# Reading a Minibinder Interface on an NADH Dehydrogenase Assembly Factor

The target is NADH dehydrogenase [ubiquinone] 1 alpha subcomplex assembly factor 3, from Cocleimonas.

Target sequence: MKFAEDHNSARYKISAYDNNSVAINGEPYMRSLVLSPMELIADWAPQRYSDLTADHLEAFYRLNAEIIILGTGNTQIFPSADILRRLAEGKIGYEVMDTQAACRTFNILMAEGRNVVAGFFLD

Starting binder sequence, the first current lead: NEDAELVLELVDLVSARMAQQILFHLLKDEITEEEREELKKEMEGKSPDETREIIKKYVRKKFFGQ

A model of the two together, with the target as the first chain:
Amino acid sequence: MKFAEDHNSARYKISAYDNNSVAINGEPYMRSLVLSPMELIADWAPQRYSDLTADHLEAFYRLNAEIIILGTGNTQIFPSADILRRLAEGKIGYEVMDTQAACRTFNILMAEGRNVVAGFFLD
Amino acid sequence: NEDAELVLELVDLVSARMAQQILFHLLKDEITEEEREELKKEMEGKSPDETREIIKKYVRKKFFGQ
Repeated sequence: MKFAEDHNSARYKISAYDNNSVAINGEPYMRSLVLSPMELIADWAPQRYSDLTADHLEAFYRLNAEIIILGTGNTQIFPSADILRRLAEGKIGYEVMDTQAACRTFNILMAEGRNVVAGFFLD
Repeated sequence: NEDAELVLELVDLVSARMAQQILFHLLKDEITEEEREELKKEMEGKSPDETREIIKKYVRKKFFGQ
């Protein structure tokens, strides 16, 4: 019999958020970041959503995302064609939303046992 | 039309709502207001999968002669 622990205990969970920060395991982060259930990239190069390029999306694929969540900041910002083109090439399902919705969606998908990878912007 | 190809590549990777946003954003200069309203009416009350098929059928017919 496999020893079944509560698998909703991924290494990282989002414990709180507001317009300027995301708290991960109780620790607040005030800059853009990439998060999966097992990895946190707190030094993600594009600090503002407007800095995001297609090359920055490589982090999502390197972390073997089953689904990509892009939190675009305080409001939803529709991605440029270059970003959309890269996402199409990656062939992984994705959603784009404001960052607070992204935080909620990340926790839901993580709780379902999915390898969700989210990029969060706070501007 | 590269943007029409992009719509077809993305429509099954996102929610039906996001697929509509992509359609109307990328092809805003190619879709008349009349066509936009007809599409919205056709998609009203449809399931996510039906909505995606409506988008694909429209794009294939208008931009690829299918």

Every structure and every effect on binding described here is a computed prediction, not a laboratory measurement.

## The binder's second helix, facing F78, V96 and L84

Trial 1 makes the substitution M18L. In the starting design, M18 sits on the binder's second helix and rests against two target residues, F78 in a loop and V96 in a strand. Both methionine and leucine are greasy, but methionine is longer and more flexible, while leucine is branched. The substitution is predicted to weaken binding severely, so M18 stays. The model finds no placement of the variant that it trusts, which leaves no new contacts to compare. Perhaps leucine's shorter, branched shape cannot replace methionine's reach, but the contacts cannot confirm this.

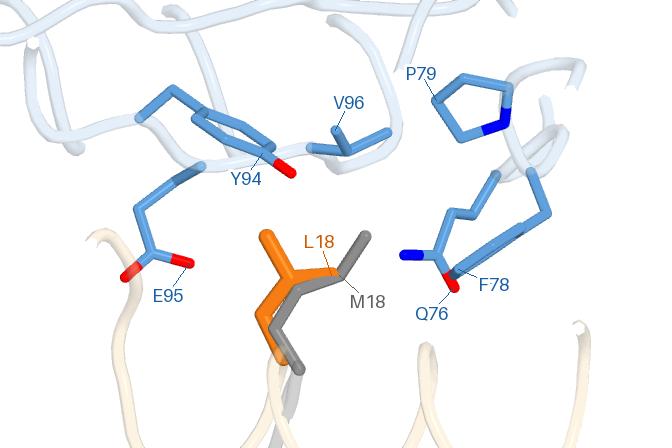
Close-up of M18L, with the old side chain in gray, the new one in orange and target residues including F78, E95 and V96 in blue. The close-ups each come from a single predicted structure, whose polar contacts are dashed; the discussion ignores those that don't recur across predictions.

Trial 2 makes the substitution L26F. L26 lies further along the same binder helix, where it presses against L84 on a target helix. Phenylalanine keeps the greasy character but brings a bulkier, flat aromatic ring. With this substitution the modelled interface deteriorates drastically, and the current lead is unchanged. No reliable arrangement of the two chains emerges, so the fate of the L84 contact is unknown. A likely reason is size: the ring may need more room than this spot offers.

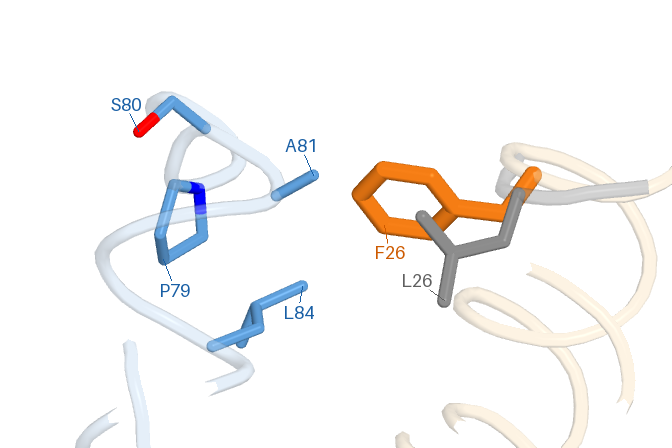
Close-up of L26F beside target residues P79, S80, A81 and L84.

## The connecting loop and first helix, near Y94, K91 and R85

Trial 3 makes the substitution L13H. L13 is in the loop between the binder's first two helices. Its side chain lies against K91 and Y94 of the target, and its backbone hydrogen-bonds with the backbone of Y94. Histidine is polar and can carry a positive charge. The change is predicted to destabilize the complex badly, and L13 is kept. The variant has no dependable modelled pose. The loss of a greasy side chain beside Y94 probably contributes, since histidine is less at home in such a contact.

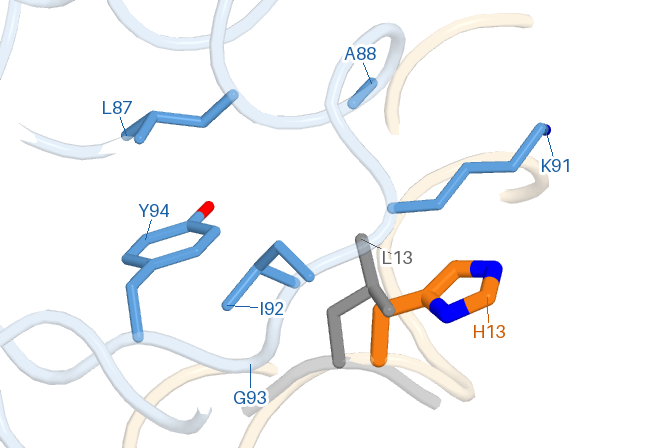
Close-up of L13H near target residues A88, K91, I92 and Y94.

Trial 4 makes the substitution L6R. On the binder's first helix, L6 touches L84 and R85 of the target. Arginine replaces a compact greasy side chain with a long, positively charged one. Predicted binding weakens by a wide margin, and the lead keeps its leucine. The model cannot settle on a pose for this variant either. Charge offers a plausible explanation: the new arginine would sit near the target's own arginine, R85, and like charges repel.

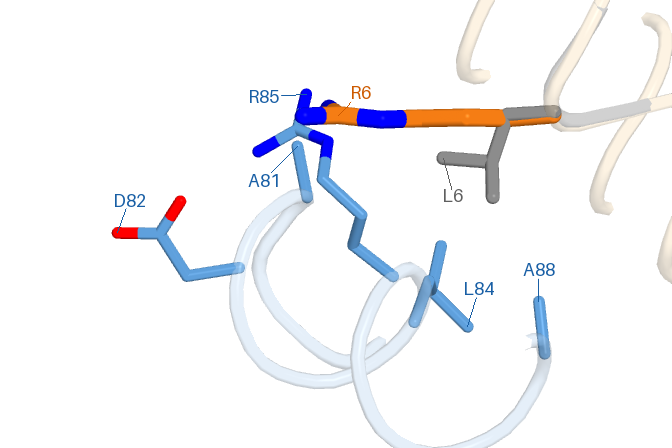
Close-up of L6R, laid onto the earlier design's pose, with target residues A81, L84 and R85.

Trial 5 makes the substitution E2I. E2 is near the start of the binder's first helix, at the margin of the interface, and makes only slight contact with the target's R85. Isoleucine exchanges its negative charge for a greasy surface. The modelled interface deteriorates clearly, though less than in the trials so far, and E2 remains. The contact with R85 is as slight as before, so contact alone does not explain the result. The lost attraction between a negative glutamate and a positive arginine may be part of it.

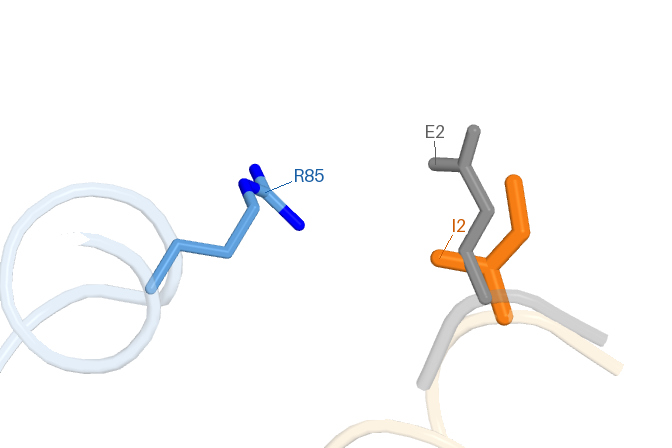
Close-up of E2I beside target residue R85.

Trial 6 makes the substitution L13R. This returns to the loop position that lies against K91 and Y94 and shares a backbone hydrogen bond with Y94. Here the leucine gives way to a long side chain with a full positive charge. The complex is predicted to be strongly destabilized, and L13 is retained. Again there is no trustworthy pose to inspect. Placing a positive charge near the target's positively charged K91, in place of a greasy contact, is a reasonable suspect.

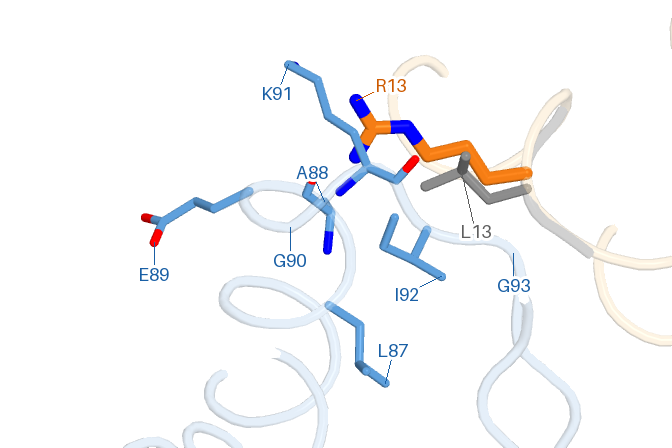
Close-up of L13R, laid onto the earlier design's pose, with target residues A88, K91 and I92.

Trial 7 makes the substitution L10I. L10 is on the binder's first helix and touches three target residues: L84, A88 and Y94. Isoleucine has the same number of atoms and much the same greasiness, but it branches closer to the backbone. This substitution is predicted to strengthen binding, so I10 is carried forward in the new current lead. I10 itself keeps only the contact with L84, while the binder's L13 now also reaches A88. The direct contacts at position 10 shrink, so they do not explain the gain; the change of shape may simply let neighbouring residues settle differently.

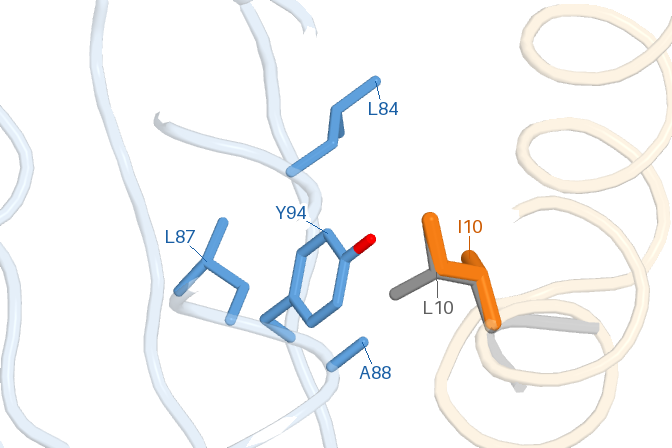
Close-up of L10I beside target residues L84, A88 and Y94.

## The second helix again, at Q76 and F78

Trial 8 makes the substitution Q21R in the lead that carries I10. Q21 is on the binder's second helix, where it hydrogen-bonds to the target's Q76 and lies against F78. Arginine is longer and positively charged, yet still able to hydrogen-bond. The modelled interface deteriorates greatly, and Q21 stays in place. R21 preserves the bond to Q76 but loses F78, and the binder's M18 loses its contact with F78 as well. The weakened grip on this aromatic residue is the most visible candidate for the cause.

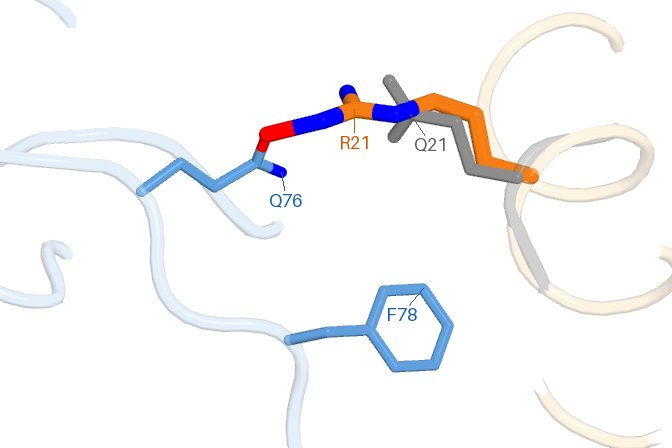
Close-up of Q21R beside target residues Q76 and F78.

Trial 9 makes the substitution I22M. I22 follows directly after Q21 and rests against F78 of the target. Methionine is also greasy, but longer and more flexible. Predicted binding is essentially unchanged, so the substitution is not carried forward. M22 turns from F78 to L84 and Y94, and the binder's L6 picks up A81. Against that, I10 loses L84 and Q21 loses its hydrogen bond to Q76. These gains and losses may roughly cancel, which would suit a position that accepts more than one greasy side chain.

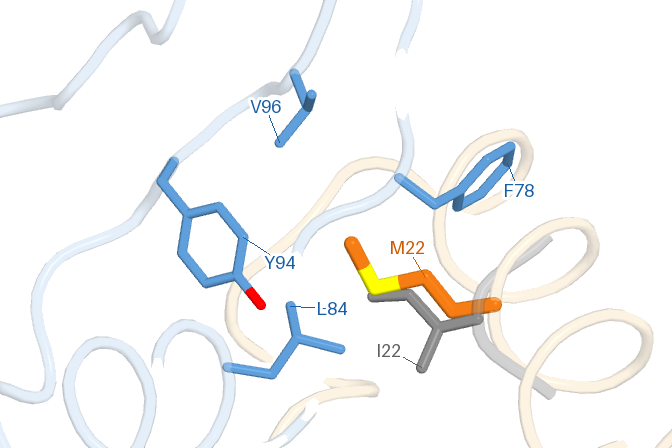
Close-up of I22M beside target residues F78, L84, Y94 and V96.

## The first helix, across L84, A88 and Y94

Trial 10 makes the substitution I10T. In the current lead, I10 touches L84 of the target. Threonine is smaller than isoleucine and carries a polar hydroxyl group, though it branches at the same point. The substitution is predicted to stabilize the complex, and T10 replaces I10 in the current lead. The new side chain contacts Y94 instead of L84. It seems that this position does not need a large greasy side chain, and that a smaller, partly polar one can sit well against the tyrosine.

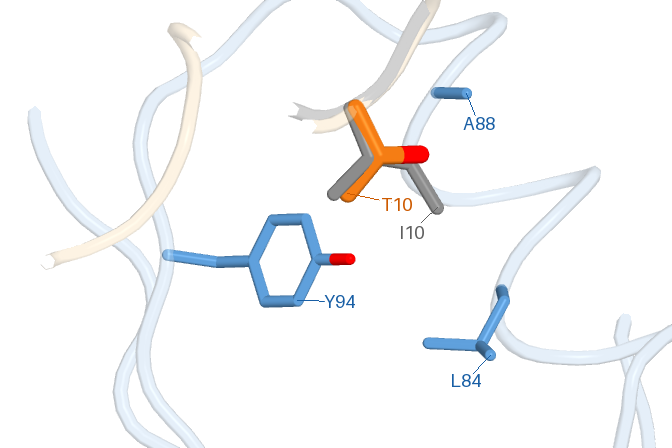
Close-up of I10T beside target residues L84, A88 and Y94.

Trial 11 makes the substitution Q21R, now with threonine rather than isoleucine at position 10. Q21 again bonds to the target's Q76 and touches F78. This time the predicted strength of binding barely moves, and the lead keeps Q21. R21 holds both the hydrogen bond to Q76 and the contact with F78. Compared with the same substitution in the I10 background, this suggests that arginine is tolerable here when the F78 contact survives. Why the residue at position 10 should matter to it is not clear from the contacts.

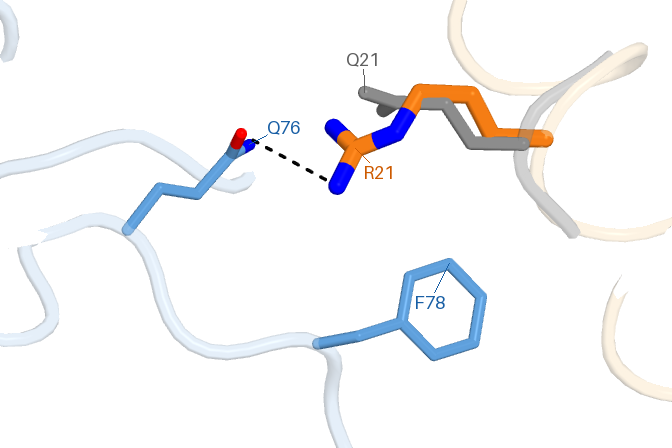
Close-up of Q21R in the lead carrying T10, beside target residues Q76 and F78.

Trial 12 makes the substitution L6F. In the current lead, L6 touches A81, L84 and R85, all on a target helix. Phenylalanine remains greasy but is larger and rigidly flat. The substitution is predicted to weaken binding very heavily, and L6 is kept. The model offers no confident arrangement, so its new surroundings cannot be described. Bulk is the likely difficulty, since greasiness is retained while size increases.

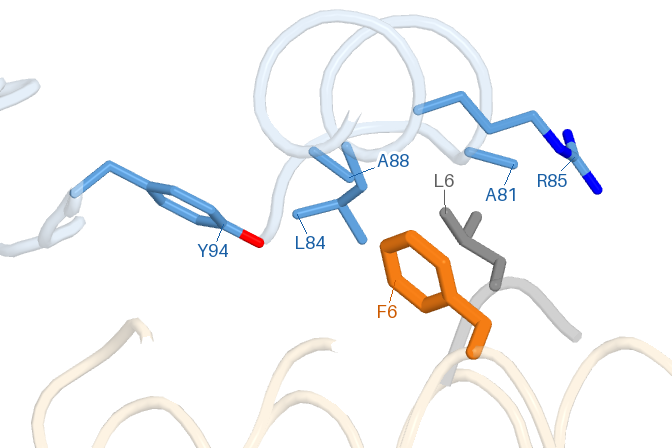
Close-up of L6F beside target residues A81, L84, R85 and Y94.

## The loop beside Y94 and E95

Trial 13 makes the substitution S15H. S15 is in the binder's loop and is tied to the target's E95 twice, by a hydrogen bond from its backbone and another from its side chain. Histidine is much larger, though also polar. The modelled interface clearly deteriorates, and S15 remains. Both hydrogen bonds disappear, leaving H15 with only light contact to Y94 and E95. The larger side chain may keep the loop from approaching E95 as closely as serine allows.

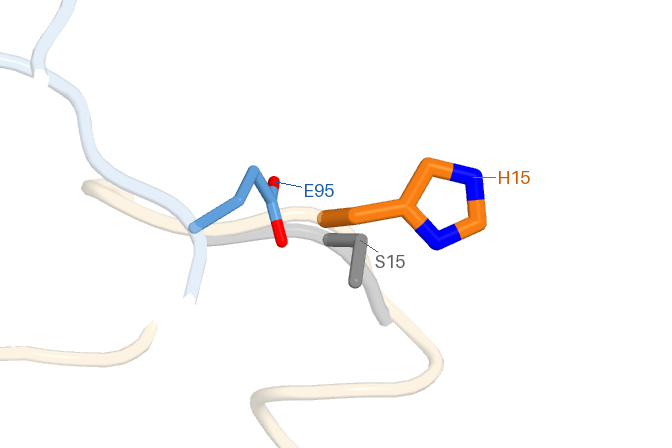
Close-up of S15H beside target residue E95.

Trial 14 makes the substitution E9D. E9 is on the binder's first helix, just before T10, and only grazes the target's A88. Aspartate has the same negative charge on a side chain one carbon shorter. The complex is predicted to be about as stable as before, and E9 stays in the lead. D9 makes the same light contact with A88. Little is altered in charge or contact, which fits the lack of effect.

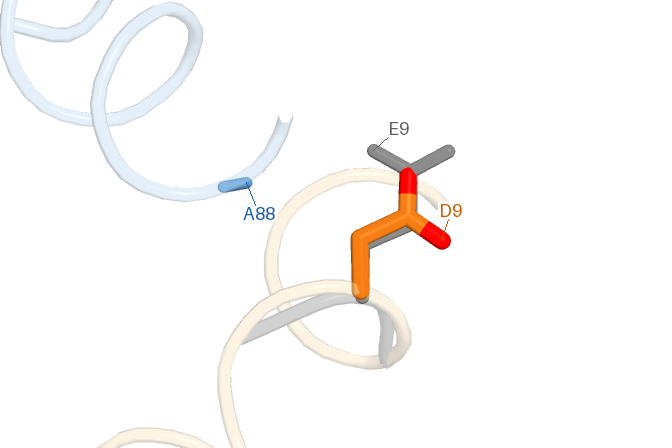
Close-up of E9D beside target residue A88.

Trial 15 makes the substitution V14W. V14, in the binder's loop, lies against the target's Y94. Tryptophan could in principle offer a broad aromatic surface to that tyrosine, but it is far larger than valine. Binding is predicted to weaken profoundly, so V14 is retained. No believable pose results, and any new contact with Y94 remains unknown. Crowding is the simplest explanation for a small side chain replaced by the largest of all.

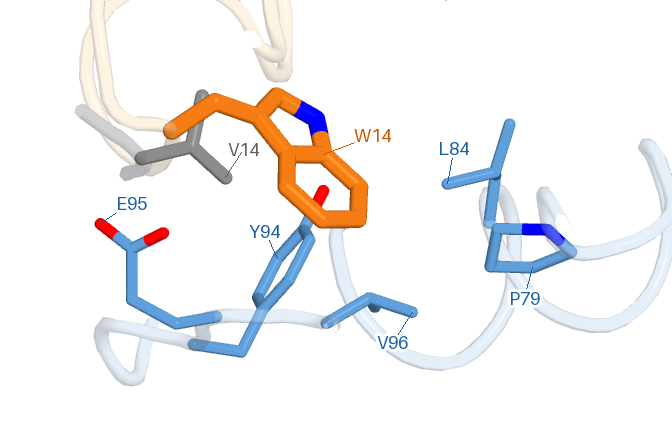
Close-up of V14W beside target residues P79, L84, Y94 and E95.

Trial 16 makes the substitution L13W. In the current lead, L13 touches A88, K91 and Y94 and shares its backbone hydrogen bond with Y94. Tryptophan is greasy and aromatic, but much bulkier. The substitution is predicted to destabilize the complex to a clear but not extreme degree, and L13 stays. W13 keeps the backbone bond, K91 and Y94, and adds I92, but gives up A88; the binder's T10 also loses Y94. The bulky ring may gain its own contact at the expense of its neighbours.

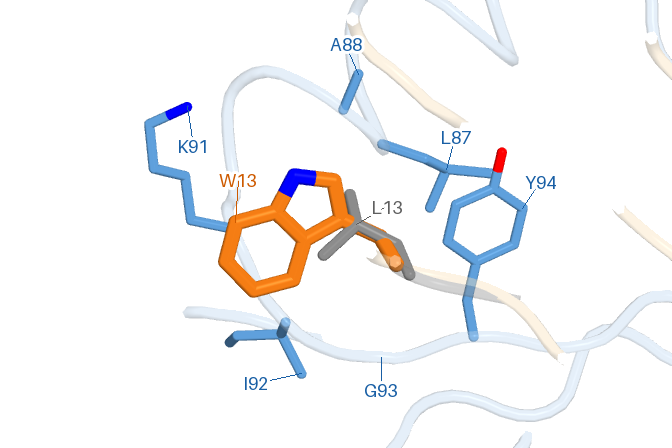
Close-up of L13W beside target residues A88, K91, I92 and Y94.

## The whole interface, and what this target wants

The overall best is the design that emerges from trial 10. It differs from the start only at position 10, where leucine has become threonine by way of isoleucine, and its predicted binding is far stronger than the starting design's.

Final binder sequence: NEDAELVLETVDLVSARMAQQILFHLLKDEITEEEREELKKEMEGKSPDETREIIKKYVRKKFFGQ

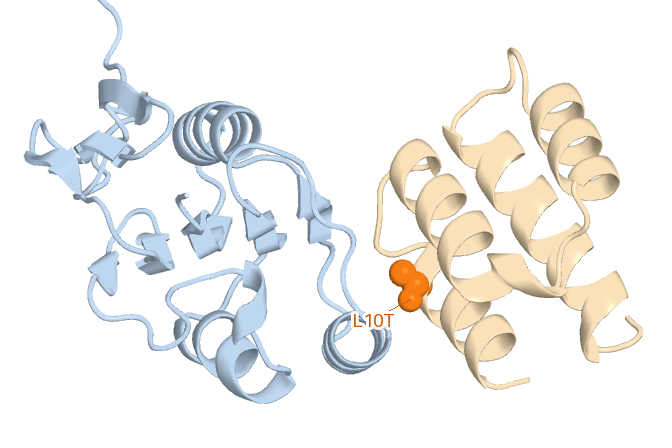
The whole final complex, with the target in pale blue, the binder in pale orange and the side chain that differs from the start, T10, as orange spheres.

The predictions favor a binder that covers the target's L84, Y94 and F78 with well-fitted greasy side chains and bonds to the strand edge through its loop. On the first helix, position 6 favors leucine against A81, L84 and R85; both the charged arginine and the bulky phenylalanine do badly there. Position 10 favors threonine over isoleucine, and isoleucine over leucine, so more greasy contact is not always better.

In the loop, leucine at 13 outperforms histidine, arginine and tryptophan, even though tryptophan keeps the backbone bond to Y94. Valine at 14 is preferred to tryptophan, and the small serine at 15 is worth keeping for its two bonds to E95.

On the second helix, methionine at 18 and leucine at 26 look demanding, although each was tested against only one alternative. Position 22 accepts isoleucine or methionine, at least with isoleucine at 10. Position 21 needs to reach Q76 without giving up F78: glutamine does so, while arginine matches it only in the T10 background. At the margin, glutamate at 2 is favored over isoleucine, and position 9 accepts either acidic residue.

The main things to avoid are added positive charge near R85 and K91, and oversized rings at positions 6, 13, 14 and 26. A substitution is also best judged in the background where it will be used, as position 21 shows.